The target is an archaeal heme NO-binding domain-containing protein, and the binder is a 73-residue minibinder.

Target sequence: MVSGSALRYMADFVEEKKGAFGREEFTKKVNEKNVIVPRIDSIDPDDEFSPGYFERILDASAHVLREDSLVNQLGFNYGKRFSSIGMRLFSPFERNERIVISICQDIKKYAPTFNVTYETLSDKKFVIRISNIKSKEHSLFLSGYLEALFKKIQKKIIKVEEDSEGAKKIVIKFL

Starting binder: MLNFDELTPEEQDIIREVQRENGGDVDADALLAAAARELKGSRPAITRSILRKYRPHVSDPAHIAEVDRLLAQ

A model of the two together, with the target as the first chain:
């Protein structure tokens, strides 16, 4: 589930970067399969919406933004503001594996159509594998999202991302 | 596409409820399923008004048949 405030933020980001005309193009794209809906700026910020609706909003954002760096920046700003991962979940006493599980659960919550698995290599080294990523733009958004997410973790972590078609591999080493 | 802002406040309330029930989307199937329920409830006149406004925008023969069936009730 994604909040109405998150969806309104994504529309606001598109308008900030591409103006009122860009916001119109975005809205038309978001709603191309709907027969009628409220305008995005009229959505109750506390309402919750499906991940499928979020995917279309993300697709529309990417279509209008047209720049890889802006899609990545959108992902970062979204992760910073709306990721469910909080500093309280990653106290110094939390197990490293539990942190990795929580990252995987958070990715799955925002993108349930992704296949997300992890591997334990040691008590300090893990691999997250993500597949069924719909496009390069979704991967760019995800990369920005993950950067914001990892900055919220209060443990020292090195991560290395490796992209391939429809997939992302993330090697995580806790220091 | 039917313009949400041209609906009355009472019609808008129904559409917001349908959107909420469907996770953000209101496609033809969602609208018609909700209309079928609402015709049996407390707001049948408002629901008929929505269907009449929607009717000119329908192109799928199955959806046309369903709108016409619901309006004939």
């Amino acid at each position: 589930m994604v909040s109405g405030s998150a969806l309104r933020y994504m529309a606001d980001f598109v308008e900030e970067k591409k103006g009122a005309f860009g916001r119109e193009e975005f809205t038309k794209k978001v709603n191309e399969k709907n027969v009628i809906v409220p305008r995005i700026d009229s959505i109750d910020p506390d309402d919750e919406f499906s991940p499928g609706y979020f995917e279309r909003i993300l697709d529309a954002s990417a279509h209008v933004l047209r720049e890889d760096s802006l899609v990545n920046q959108l992902g970062f700003n979204y992760g910073k503001r709306f990721s469910s991962i909080g500093m309280r979940l990653f106290s110094p006493f939390e197990r490293n594996e539990r942190i990795v599980i929580s990252i995987c659960q958070d990715i799955k919550k925002y993108a349930p159509t992704f296949n997300v698995t992890y591997e334990t290599l040691s008590d300090k080294k893990f691999v997250i594998r993500i597949s069924n990523i719909k496009s390069k733009e979704h991967s760019l958004f995800l990369s920005g999202y993950l950067e914001a997410l990892f900055k919220k973790i209060q443990k020292k972590i090195i991560k290395v991302e490796e992209d391939s078609e429809g997939a992302k591999k993330i090697v995580i080493k806790f220091l | 596409m039917l313009n949400f802002d041209e609906l009355t406040p009472e019609e808008q309330d129904i559409i917001r409820e349908v959107q909420r029930e469907n996770g953000g989307d209101v496609d033809a199937d969602a609208l018609l399923a909700a209309a079928a329920r609402e015709l049996k409830g407390s707001r049948p006149a408002i629901t008929r008004s929505i269907l009449r406004k929607y009717r000119p925008h329908v192109s799928d023969p199955a959806h046309i048949a369903e709108v016409d069936r619901l309006l004939a009730q």

The site centres on a target loop whose hydrophobic stretch, V35, I36, V37 and P38, runs between K33 and N34 on one side and R39 on the other. The target's D47, F49, S50, Y53 and R56 lie nearby. Nothing here was measured in a lab: the structures are computed, and each effect is judged from a model's assessment of the interface. Each candidate is compared with the parent, the best design so far.

The first candidate carries L2F and F4W, and interaction with the target is predicted to be favoured. In the binder's opening loop, F2 still rests on the target's I36 but loses a backbone hydrogen bond to V35. W4 keeps the contacts with I36, V37 and P38 and extends to R39, while the binder's D25 picks up K33. Broader rings plausibly cover this surface better, though neither mutation can be credited alone. This becomes the parent.

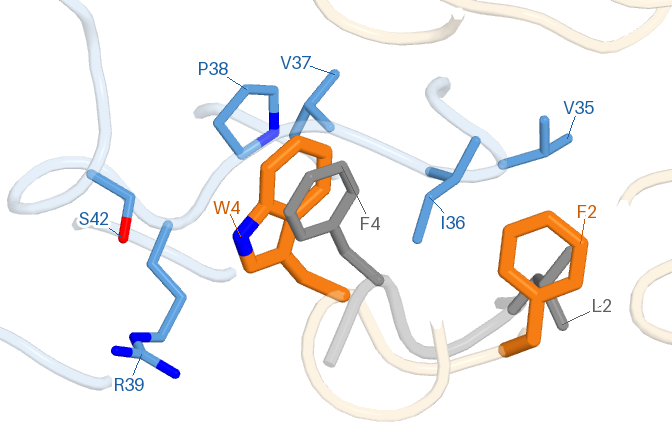
L2F and F4W beside target residues V35 to R39 and S42, with old side chains gray, new ones orange and the target's blue. Only one of the repeated predictions is pictured each time, with dashes for its possible hydrogen bonds; the text counts only contacts that most of the models share.

With R20K and A28L set against the parent, the predicted advantage goes to the parent by a wide margin. R20, in the binder's first helix, forms a salt bridge with the target's D47, and A28, in the second, only grazes V35. The model cannot place the variant reliably, so the cause stays open.

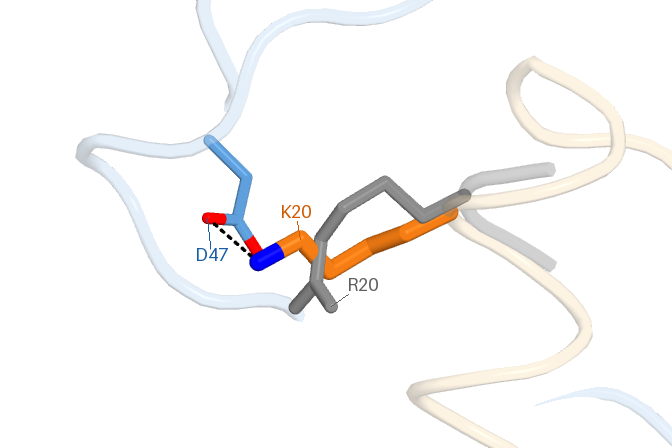
R20K beside the target's D47.

The variant with N3F and A28L is expected to lose much affinity. The binder's N3 only brushes the target's I36, and again no dependable complex emerges. A28L is common to both losses, hinting that leucine is too bulky there.

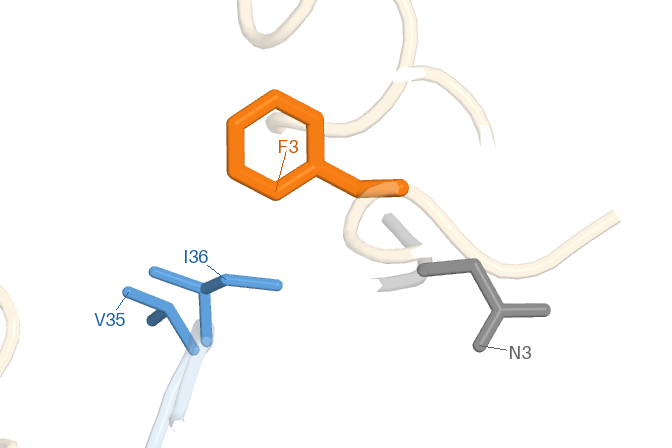
N3F, laid onto the parent's pose, near the target's V35 and I36.

In the mutant combining D25N and D27R, predicted binding is diminished. The binder's loop residue D25 makes salt bridges with the target's K33 and R56, hydrogen-bonds to N34 and lies against Y53. Neutral N25 has only a hydrogen bond to R56. Position 27, formerly at the fringe, now leans on K33 and brings positive charge close to R56. Both mutations remove an acid beside a basic patch, which probably explains the loss.

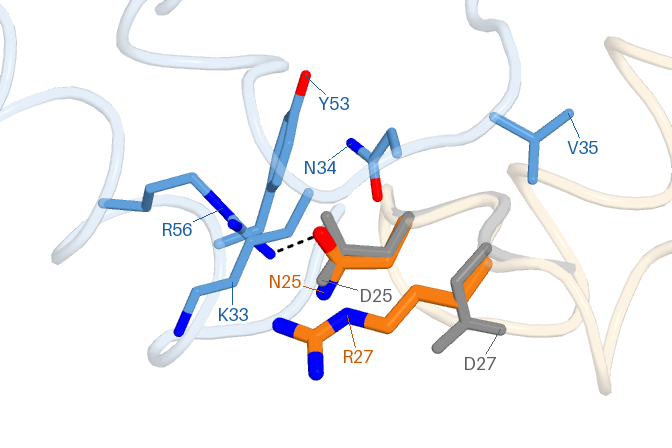
D25N and D27R with the target's K33, N34, V35, Y53 and R56.

Under W4F and A28N, the modelled interaction is disfavoured. The binder's N28 sits against the target's V35 and its Q19 gains V37, but F4 no longer reaches R39, M1 leaves V35, and D25 loses K33. This fits a preference for tryptophan at position 4, although A28N may contribute.

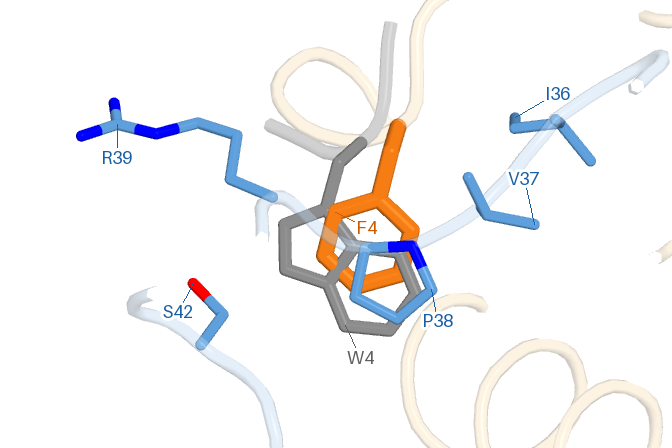
W4F with the target's I36, V37, P38, R39 and S42.

Comparing G24L plus D25F with the parent, the prediction strongly favours the parent. The binder's G24 skims the target's N34, V37, F49 and Y53, and the variant has no trustworthy placement. Leucine may crowd this turn, while phenylalanine cannot make the salt bridges of D25.

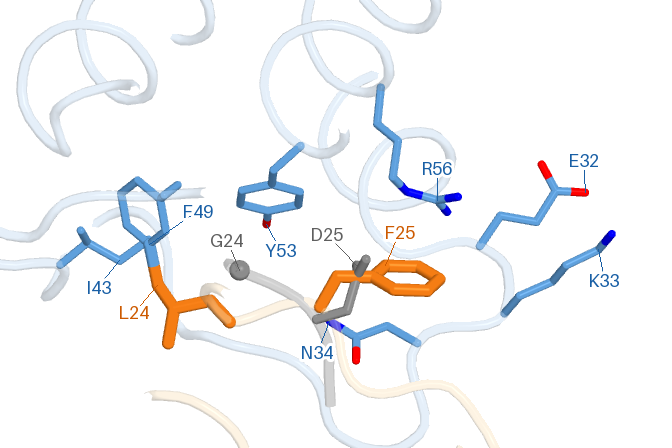
G24L and D25F among target residues including K33, N34, F49, Y53 and R56.

D25N alone loses a great deal of predicted affinity, and its position on the target becomes uncertain. Asparagine is nearly the shape of aspartate, so the charge facing the target's K33 and R56 is probably what matters. The contacts do not explain why the loss was smaller with D27R present.

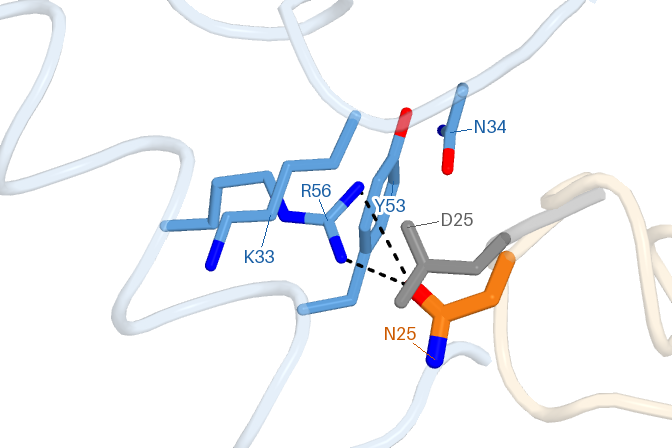
D25N with the target's K33, N34, Y53 and R56.

For the R20Q and Y54R mutant, computed binding is sharply diminished, with no reliable complex to inspect. Glutamine gives up the charge that pairs with the target's D47, and arginine replaces a third-helix ring of the binder that rests on V35. Either could be costly.

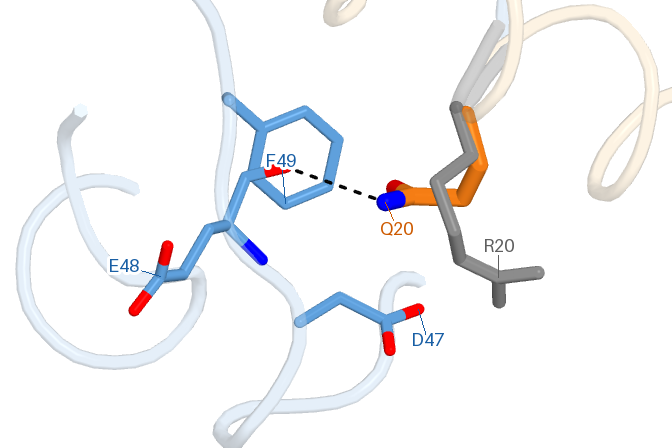
R20Q near the target's D47, E48 and F49.

Under D25L, interaction is predicted to be heavily disfavoured. Leucine touches the target's R56 but makes none of aspartate's salt bridges or hydrogen bonding, and the binder's L31 slips off V35. Nonpolar contact seems a poor substitute for charge here.

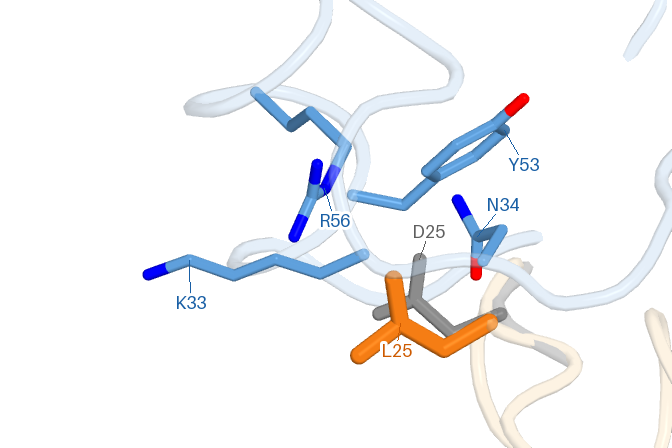
D25L with the target's K33, N34, Y53 and R56.

Between L31R and the parent, the parent has a large predicted advantage. The binder's L31, in the second helix, lies against the target's V35, and the arginine variant cannot be placed with confidence. A charge probably sits badly on this hydrophobic stretch.

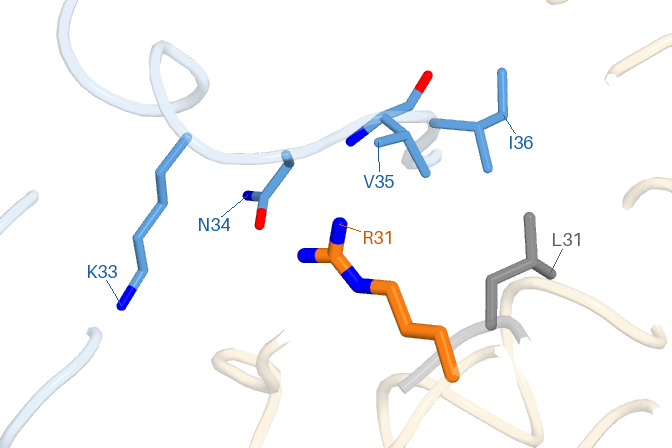
L31R, laid onto the parent's pose, beside target residues K33 to I36.

The variant with L31F and K53R gains predicted affinity. F31 spans the target's V35 and I36, where leucine met only V35. Elsewhere, the binder's F2 gains V35, I15 gains V37 and W4 trades I36 for S42, while M1 loses V35 and D25 its close fit against K33. The binder's position 53 makes no lasting target contact with either residue, so the ring is the likelier cause, though it is not tested alone. This is the new parent.

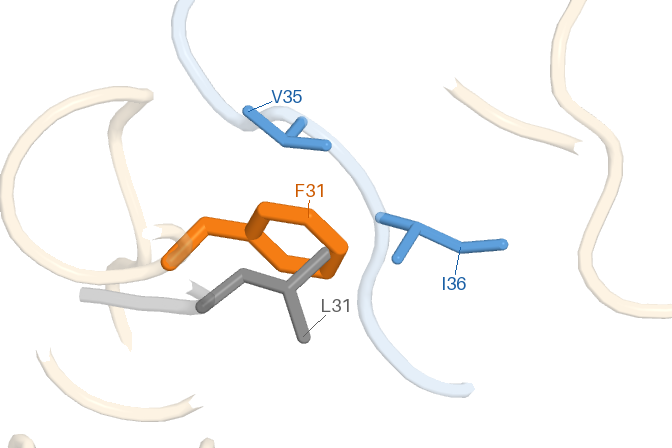
L31F with the target's V35 and I36.

In the Q19W and D25N mutant, expected binding is greatly diminished, and the model settles on no dependable arrangement. The binder's Q19, in the first helix, nestles against the target's V37, P38 and F49 and hydrogen-bonds to Y53. Tryptophan might disrupt that, but D25N was already damaging by itself, so little is learned about position 19.

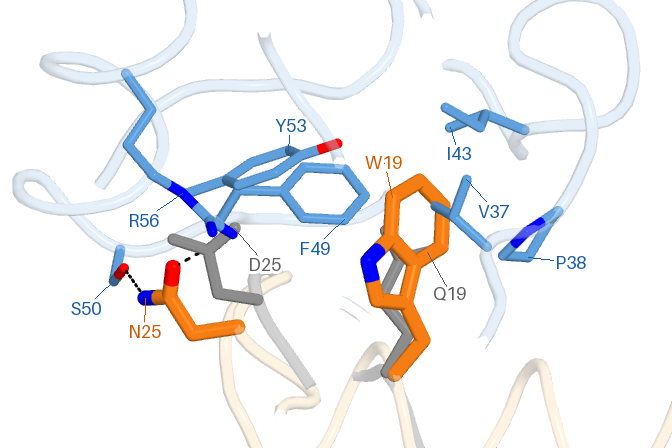
Q19W and D25N with target residues including V37, P38, F49, Y53 and R56.

Under F2I and L7N, the computed interaction is strongly disfavoured. The binder's I2 keeps the target's I36 but loses V35, and N7 gives up leucine's contact with I36. A new contact from the binder's M1 to the target's N31 does not make up for what looks like thinner hydrophobic cover.

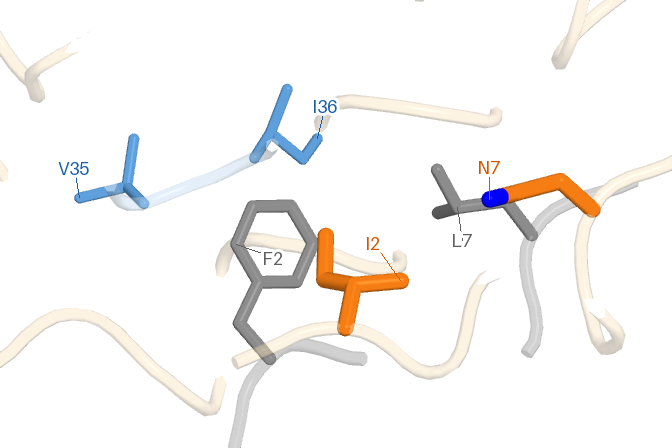
F2I and L7N with the target's V35 and I36.

F2L with D13A, against the parent, leaves the parent far ahead in predicted binding. L2 recovers the backbone hydrogen bond to the target's V35 but loses the ring's contact with it, while the binder's W4 regains I36 and I15 loses V37. Position 13, in the first helix, has no steady target contact before or after. This again suggests a ring suits position 2, although D13A could act through the binder's fold.

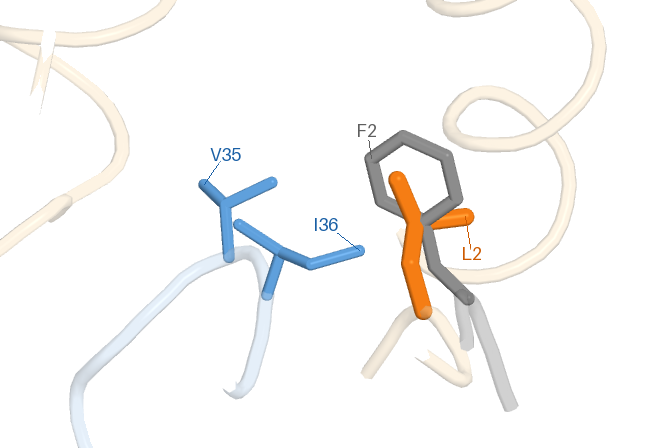
F2L with the target's V35 and I36.

R20K alone gains predicted affinity. Like arginine, the binder's lysine lies against the target's D47 and forms a salt bridge, so the contacts do not explain the gain. The result casts more suspicion on A28L in the earlier pairing, although the parent has since changed. R20K is carried forward.

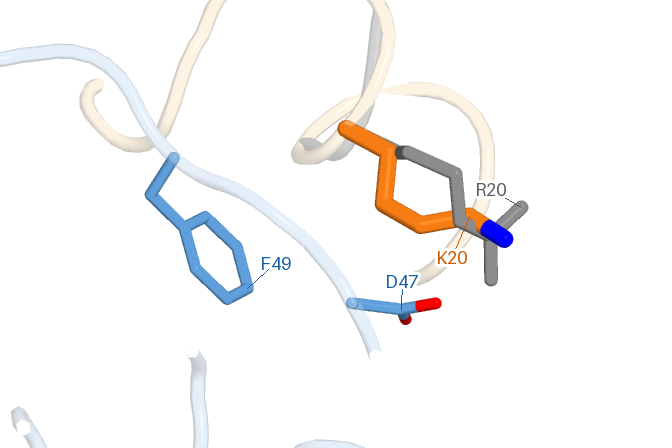
R20K with the target's D47 and F49.

In mutant I14V, modelled binding is essentially preserved. Neither side chain at this first-helix position of the binder holds a contact with the target, and the parent stays.

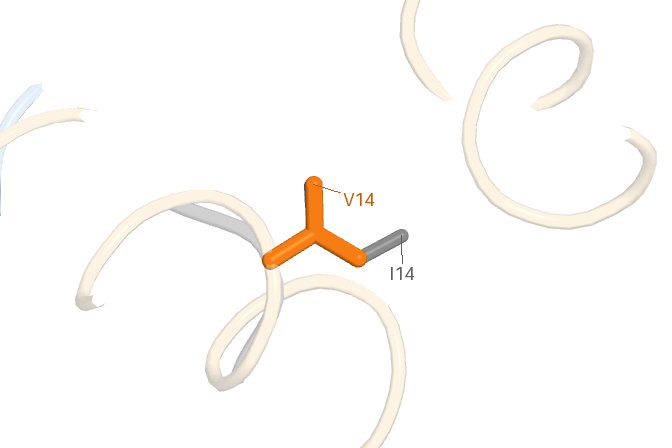
I14V, with no target residue close enough to draw.

Under A28L and Y54F, interaction is predicted to be strongly disfavoured, and no reliable placement results. Both binder positions border the target's V35. Phenylalanine keeps the ring of Y54 and drops only its hydroxyl, whereas A28L has fared badly in every pairing. Leucine is therefore the likelier cause, though it is never isolated.

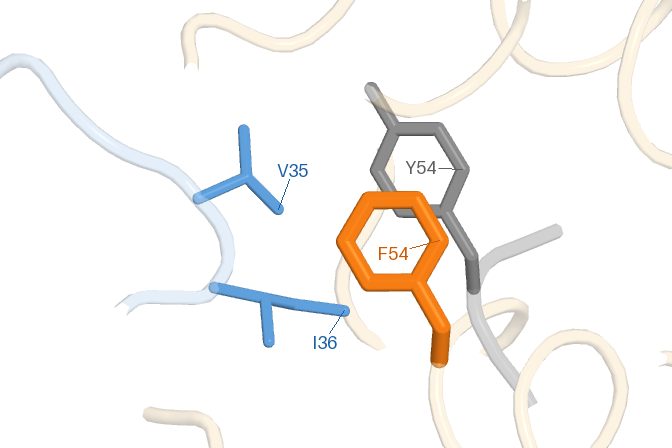
Y54F with the target's V35 and I36.

The best design overall carries L2F, F4W, R20K, L31F and K53R. It is predicted to bind far better than the start, with a confidently modelled interface.

Final binder: MFNWDELTPEEQDIIREVQKENGGDVDADAFLAAAARELKGSRPAITRSILRRYRPHVSDPAHIAEVDRLLAQ

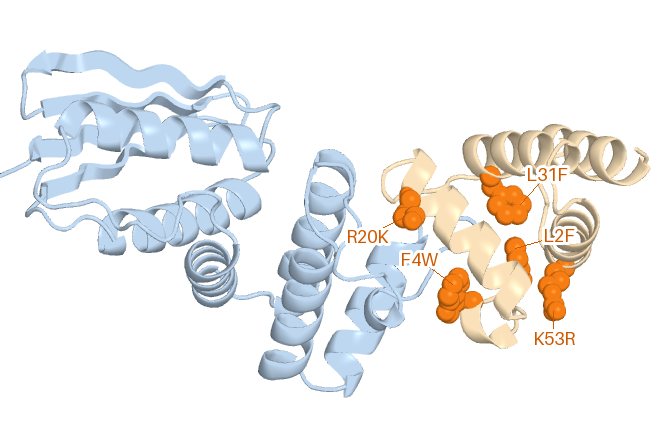
The final complex, with the target pale blue, the binder pale orange and side chains that differ from the start as orange spheres.

For this target, the predictions favour broad hydrophobic cover of the loop from V35 to P38. In the binder, that means phenylalanine at 2 and 31 over V35 and I36, and tryptophan at 4 across P38, R39 and S42, supported by L7, I15 and Y54. Backbone hydrogen bonds from the binder's G23 to S50, and from V26 to N34 and V35, hold the central loop, while Q19 hydrogen-bonds to the target's Y53.

Around that core, the predictions favour complementary charges. The clearest need is aspartate at binder position 25, facing the target's R56 and N34. Lysine is preferred to arginine at 20, opposite D47, and the binder's D5, never varied, pairs with R39. The predictions argue against neutralising position 25 or putting arginine at 31. Less certainly, since these changes came in pairs, they also argue against bulk at 24 or 28, positive charge at 27, smaller side chains at 2 or 4, and a polar residue at 7.